# Nanobody design against a Streptomycetaceae XRE family transcriptional regulator

Target, an XRE family transcriptional regulator: MATGPMDLGPTSRAVADNLRRLREARGLSLRALSADLKRRGHSLSADALNKIENGRTPEAGAEPPRNVRRIDVDDLTALAAALGVNPNALLLPHQGSGSIDLTGTGTVDATIAWAWAEGRRPLAVPEGDDGTATTDFQRYARPRGIRSYDRSPASRAAHFEDSGGRGYYQRGQDGKLREVATGEPVEFDQHGYHDD

Starting nanobody, numbered sequentially along its chain: QWQLVESGGGLVQAGGSLRLSCTASGFTLSNYGMGWYRQTAGNEREWVAFIDPYGSSNYADSVKGRFTISRDNAKNTVYLQMNSLKPEDTAVYYCATIFAYDGPVYRYWGQGTPVTVSS

This is the structural model for those sequences.
Amino acid sequence: MATGPMDLGPTSRAVADNLRRLREARGLSLRALSADLKRRGHSLSADALNKIENGRTPEAGAEPPRNVRRIDVDDLTALAAALGVNPNALLLPHQGSGSIDLTGTGTVDATIAWAWAEGRRPLAVPEGDDGTATTDFQRYARPRGIRSYDRSPASRAAHFEDSGGRGYYQRGQDGKLREVATGEPVEFDQHGYHDD
Amino acid sequence: QWQLVESGGGLVQAGGSLRLSCTASGFTLSNYGMGWYRQTAGNEREWVAFIDPYGSSNYADSVKGRFTISRDNAKNTVYLQMNSLKPEDTAVYYCATIFAYDGPVYRYWGQGTPVTVSS
Repeated sequence: MATGPMDLGPTSRAVADNLRRLREARGLSLRALSADLKRRGHSLSADALNKIENGRTPEAGAEPPRNVRRIDVDDLTALAAALGVNPNALLLPHQGSGSIDLTGTGTVDATIAWAWAEGRRPLAVPEGDDGTATTDFQRYARPRGIRSYDRSPASRAAHFEDSGGRGYYQRGQDGKLREVATGEPVEFDQHGYHDD
Repeated sequence: QWQLVESGGGLVQAGGSLRLSCTASGFTLSNYGMGWYRQTAGNEREWVAFIDPYGSSNYADSVKGRFTISRDNAKNTVYLQMNSLKPEDTAVYYCATIFAYDGPVYRYWGQGTPVTVSS
């Protein structure tokens, strides 16, 4: 029974292109890469790797190879680690200018696609964005402890307003440190913030 | 203790230029978006310009091509270069730190610096 080429999306093609380019740049055989993956606890045979690479962009006029395999998300992270690159180095076409295609995005400018993938800006910024849409995007792009230091003065001021003063402290007229929301005295530290 | 302080405002003739500065003390701006806004008496604050932590910027249509926002993280300062000023640019100018903690997007405001553009 003959098998035909799988209909891969543009992101799978980009990963296949990048996998072959990066593996060859490091002088690794498919067997060597497979062995390294196995040492990392990820089972992906040399034959499976070859089938993933068969999904790459064909040379002009060439017929696409028949035996292709979709990369999955566990393959992606294991391959990135084994090749010493970040996941975006596999996911995005290796070009810094012009237009690129990714699955589900349509055609986008390469610099926008890279900024988007790095969590720096939305893929589409609304006309006249005053920073609200961009900042909201950046909030979801990284977890709280990574994206910004949440104990900064500006962050604390906004949290204070949002919380109604709970967990915030100031010195009362009697000189004692008191929780703003309740007025109750505290035997906590004297700096007005419970986190430092 | 913790402050945003705007400076560089003043009186200028139409067609002139001013450079506003906004310096943070007591905290570090490098991880935050920054914006410039302006306000005339009896009106809501109007957004003017935004710069994200990576240096990408955006402008209100009324100032595009005339105003430039920039930042110098080493000096903990954001700037607004205002060229080709018009009487309509007369306002109190405020900088703001733009951020999100666990809720909606917030702005932390400076004190403002007045700008007057005479015809």

All structures and binding effects here are computational predictions, not experimental measurements.

1. With Phe99Leu/Gly103Tyr/Tyr106Ser, the nanobody is predicted to grip the target worse than the starting design. These substitutions remove two aromatic rings from CDR3 and add one in place of a flexible glycine. Neither design can be placed reliably on the target, so contacts cannot explain the difference. The starting design stays.

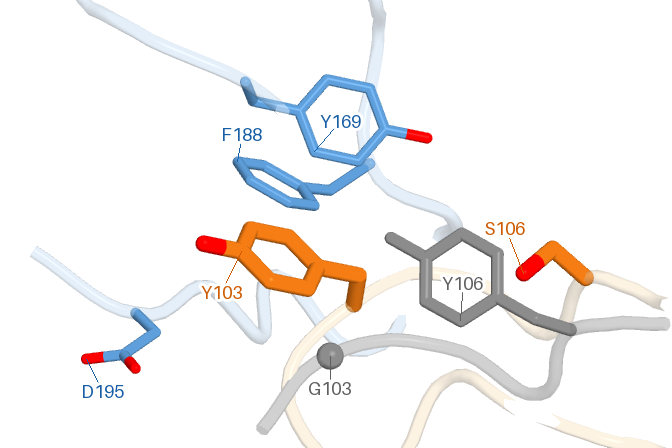
Gly103Tyr/Tyr106Ser, with old side chains in gray, new ones in orange, and target Tyr169, Phe188 and Asp195 in blue. Here and below, any dashes link polar atoms that lie close in one sampled model; some don't hold up in repeat predictions, and the text doesn't count them.

2. The Phe50Asn/Ala100Val/Arg107Phe mutant is expected to bind worse than the starting design. CDR2 trades a ring for a small amide, while CDR3 gains hydrophobic bulk and loses a positive charge. Its position on the target remains uncertain, leaving no structural explanation, and it is dropped.

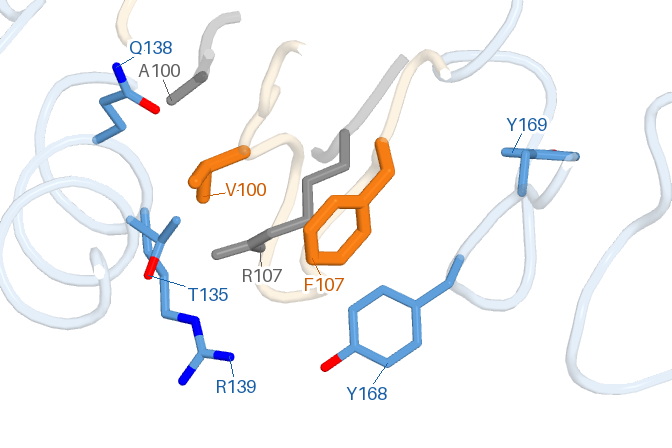
Ala100Val/Arg107Phe, shown with target Thr135, Gln138, Arg139, Tyr168 and Tyr169.

3. Predicted binding with Pro53Ile/Tyr54Leu/Tyr101Gln goes up sharply, making this the best design so far. A defined interface appears. In CDR2, Ile53 lies against target Arg120 and Arg121, and Leu54 against target Thr111, Ile112 and Arg121. In CDR3, Gln101 rests on target Arg147. Aliphatic side chains plausibly suit the target's isoleucine and the nonpolar stems of its arginines, though no single substitution can be credited.

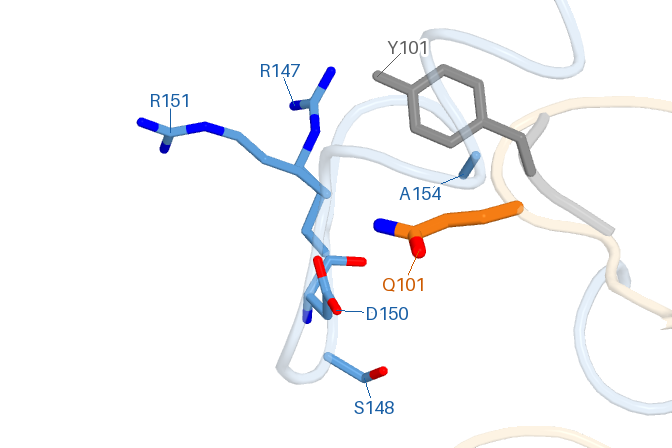
Tyr101Gln, shown with target Arg147, Ser148, Asp150, Arg151 and Ala154.

4. With Leu54Trp/Gln101Tyr/Tyr106Thr, the modelled grip is worse than in mutant 3, which is retained. Trp54 leaves the leucine's patch for target Arg120, the nanobody shifts, and its Asp52 loses a salt bridge to target Arg121. Tyr101 gains hydrogen bonds to target Arg144 and Arg156, while position 106 stays peripheral. The losses in CDR2 may outweigh the gains in CDR3.

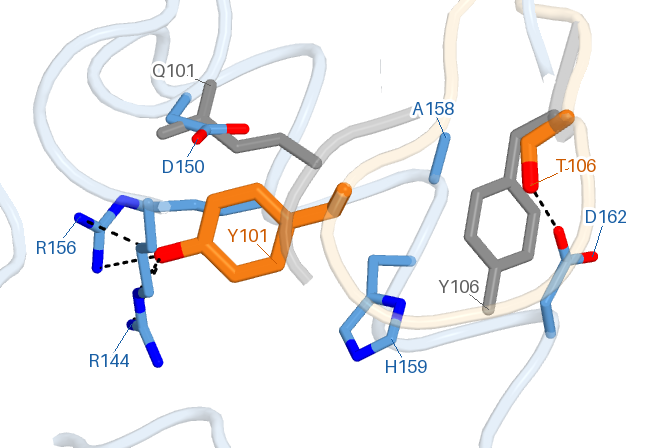
Gln101Tyr/Tyr106Thr, shown with target Arg144, Asp150, Arg156 and Asp162.

5. The Ile98Gln/Asp102Gln/Arg107Tyr mutant is predicted to bind far worse than mutant 3 and is discarded. Beforehand, in CDR3, Ile98 sits against target Gly131 and Thr135, Asp102 pairs with target Arg147, and Arg107 pairs with target Asp130. Afterwards, no dependable binding mode remains. Removing complementary charges while making a hydrophobic contact polar is a likely cause.

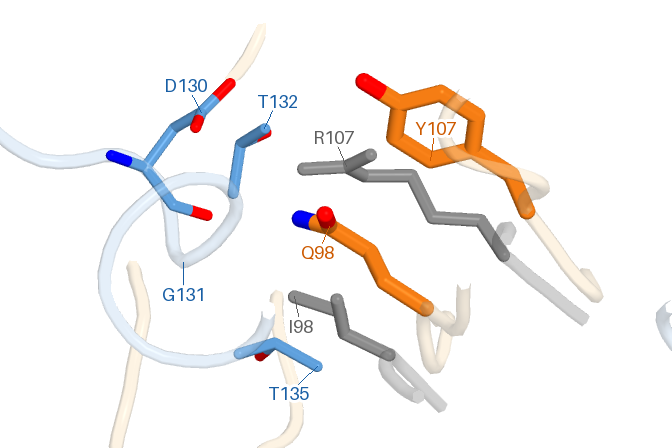
Ile98Gln/Arg107Tyr, shown with target Asp130, Gly131, Thr132 and Thr135.

6. Computed binding with Phe99Tyr/Gln101Tyr/Pro104Gly rises over mutant 3, and all three substitutions carry forward. As the nanobody repositions, the restored Tyr101 meets target Tyr149 and Ser155 instead of Arg147, hydrogen bonding to the serine's backbone. Binder Asp102 gains a salt bridge to target Arg144. Tyr99 makes only glancing contact, whereas Phe99 rests on target Ala157. Gly104, like the proline, just brushes target Arg139, but its flexibility may help CDR3 settle.

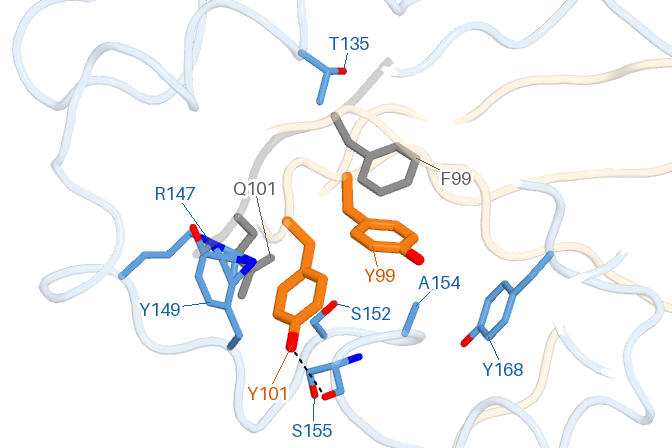
Phe99Tyr/Gln101Tyr, shown with target Thr135, Arg147, Tyr149, Ala154 and Ser155.

7. With Arg107Asn, the nanobody is expected to hold the target far less well than mutant 6, so arginine stays. This CDR3 arginine forms a salt bridge with target Asp130 and hydrogen bonds to that residue's backbone and to target Thr132. Asparagine, short and neutral, presumably cannot replace these interactions, and this substitution alone leaves the complex ill defined.

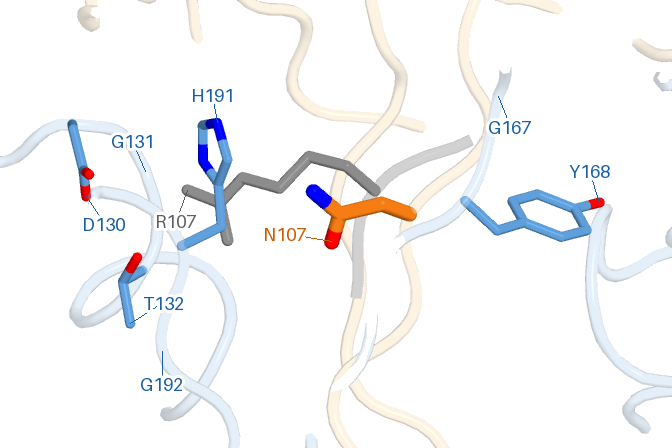
Arg107Asn, shown with target Asp130, Gly131 and Thr132.

8. The Phe50Lys/Asn58Ser/Ala100Tyr mutant binds far worse than mutant 6 in the predictions and is set aside. In the parent's CDR2, Phe50 covers target Asp130, Gly131 and Thr134, and Asn58 hydrogen bonds to the backbone of target Pro126 and Asp129. CDR3's Ala100 grazes target Thr135, Gln138 and Arg139. The mutant has no reliable placement, perhaps because lysine lacks a flat face, serine lacks reach, or tyrosine crowds the target helix.

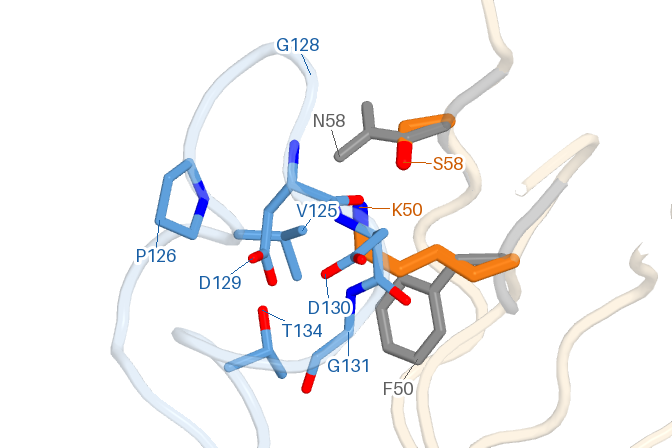
Phe50Lys/Asn58Ser, shown with target Pro126, Asp129, Asp130, Gly131 and Thr134.

9. Predicted binding with Arg107Lys falls far below that of mutant 6, which is kept. The nanobody shifts, and Lys107 merely skims target Thr132, without the arginine's salt bridge or hydrogen bonds. New contact between framework Trp47 and target Gly128 does not compensate. Since both lysine and asparagine fare badly, the site appears to need arginine's reach and forked hydrogen-bonding group, beyond positive charge alone.

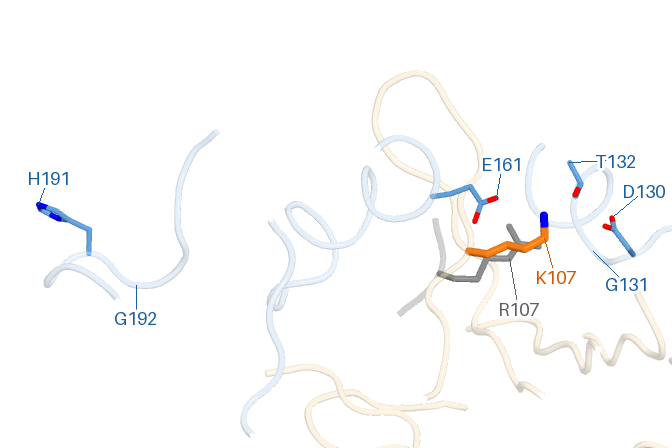
Arg107Lys, shown with target Asp130, Gly131, Thr132 and Glu161.

10. With Tyr106Ser, the nanobody is predicted to grip better than mutant 6 and becomes the best design so far. The CDR3 tyrosine only grazes target Tyr169 and Gln170, and serine makes no lasting contact. The benefit seems indirect: as the binder resettles, its Asp102 gains a backbone hydrogen bond to target Arg139 and a salt bridge to target Arg147, and its Val105 meets target Thr132. Removing a poorly engaged ring may let its neighbours seat better.

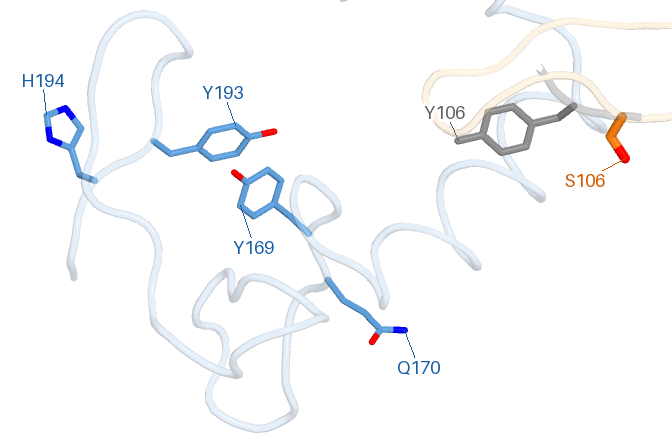
Tyr106Ser, shown with target Tyr169, Gln170, Tyr193 and His194.

11. The Ile53Ser/Tyr99Leu/Gly104Asp mutant is expected to bind far worse than mutant 10 and is not kept. It gives up the isoleucine lying on target Arg120 and Arg121, and the ring now resting on target Ala154 and Ser155. Aspartate also replaces the flexible glycine near target Arg139. Lost packing or a stiffer loop could be responsible, but no trustworthy complex emerges to distinguish them.

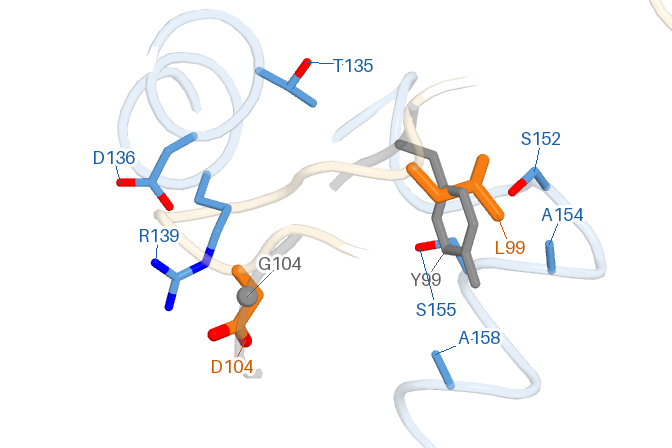
Tyr99Leu/Gly104Asp, shown with target Asp136, Arg139, Ala154 and Ser155.

12. Modelled binding with Leu54Trp drops steeply from mutant 10, so leucine stays. As in mutant 4, the tryptophan contacts target Arg120 instead of Thr111, Ile112 and Arg121. The nanobody moves, its Asp52 and Ile53 lose their hold on target Arg121, and framework Trp2 leaves target Ser152. New contacts from binder Tyr32 and Trp47 do not make up for this. The indole seems too large for the leucine's site.

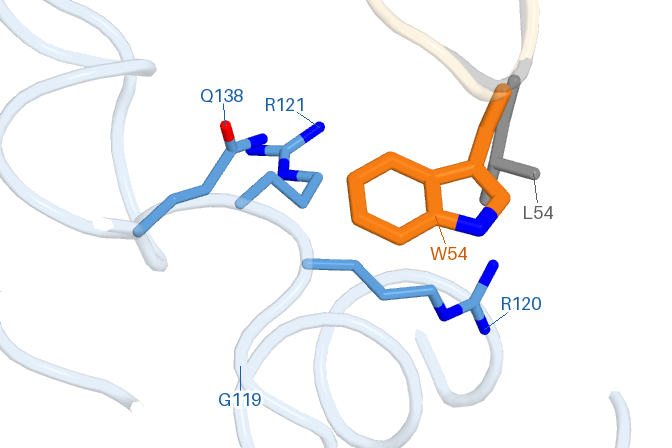
Leu54Trp, shown with target Gly119, Arg120, Arg121 and Gln138.

13. With Phe50Lys/Ala100Tyr/Tyr101Gln, the computed grip is far weaker than in mutant 10, which stands. In that parent, Phe50 covers the target loop around Gly131, and Ala100 fits against target Thr135 and Arg139. Tyr101 now lies along target Ala158, His159 and Asp162, hydrogen bonding to the aspartate. The mutant lacks a convincing orientation, as does mutant 8, which casts suspicion on their shared Phe50Lys/Ala100Tyr without isolating either substitution.

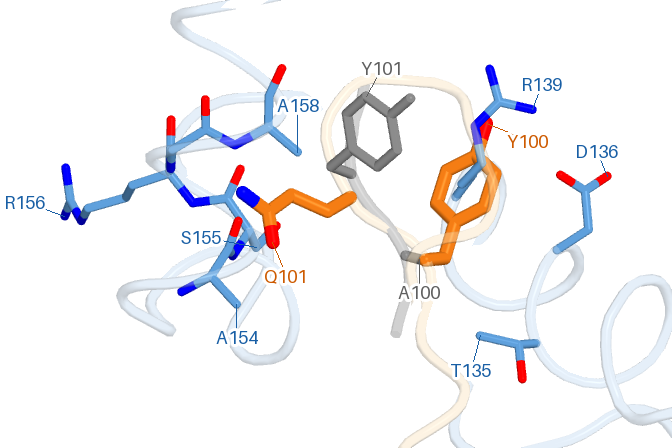
Ala100Tyr/Tyr101Gln, shown with target Thr135, Arg139, Ser155 and Ala158.

14. The Gly104Pro mutant is predicted to bind worse than mutant 10, so glycine is retained. Either residue only brushes target Arg139, but with proline the binder shifts and its Asp102 loses both the backbone hydrogen bond to that arginine and the salt bridge to target Arg147. This reversal isolates one substitution from mutant 6 and suggests that backbone freedom here helps position Asp102.

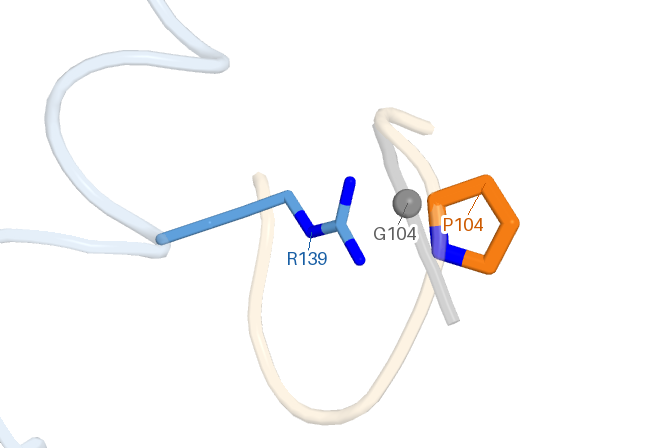
Gly104Pro, shown with target Arg139.

15. Expected binding with Asn58Tyr/Asp102Ser/Gly103Trp goes far down from mutant 10, and the mutant is dropped. It removes the Asn58 amide that bonds to the target backbone and the Asp102 charge that pairs with target Arg144 and Arg147. It also puts a bulky ring where glycine skirts target Arg139. Any of these could explain why the nanobody no longer finds a clear position.

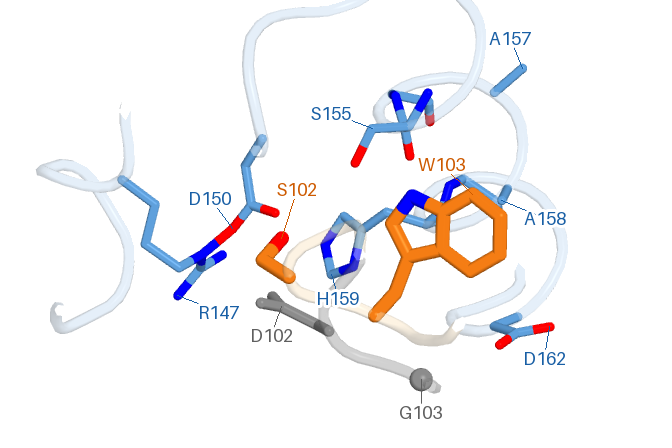
Asp102Ser/Gly103Trp, shown with target Arg147, Asp150, Arg156 and His159.

The best design overall is mutant 10, which differs from the start by Pro53Ile/Tyr54Leu/Phe99Tyr/Pro104Gly/Tyr106Ser. It is predicted to bind far better than the starting nanobody, with moderate confidence in its interface.

Final sequence: QWQLVESGGGLVQAGGSLRLSCTASGFTLSNYGMGWYRQTAGNEREWVAFIDILGSSNYADSVKGRFTISRDNAKNTVYLQMNSLKPEDTAVYYCATIYAYDGGVSRYWGQGTPVTVSS

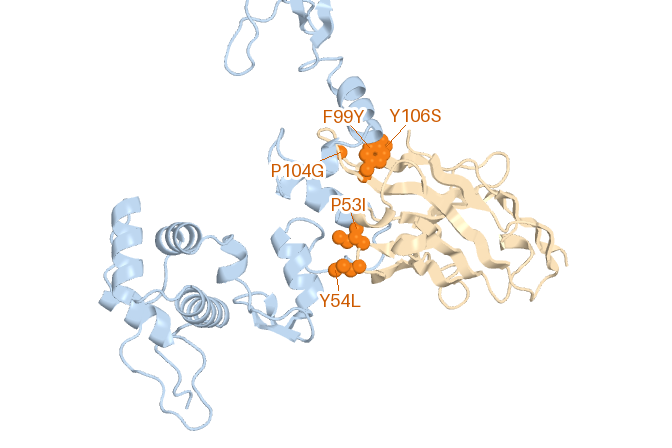
The whole final complex, with the target pale blue, the nanobody pale orange, and side chains that differ from the start as orange spheres.

In CDR2, the predictions favor medium-sized aliphatic residues at 53 and 54, alongside an Asp52 that pairs with target Arg121. They also favor keeping aromatic Phe50 and the Asn58 amide against the target loop from Pro126 to Gly131, although these two are changed only in combinations.

In CDR3, the clearest preference is arginine at 107, facing target Asp130 and Thr132, supported by flexible glycine at 104 and small serine at 106. Less directly, the predictions favor hydrophobic Ile98 and small Ala100 against target Thr135, tyrosines at 99 and 101 along target Ala154 to Asp162, and an acid at 102 for target Arg144 and Arg147, despite the target's nearby Asp150.

They argue against tryptophan at 54, proline at 104, and asparagine or even lysine at 107. A substitution is best judged by its effect on neighbouring salt bridges as well as by its own contacts.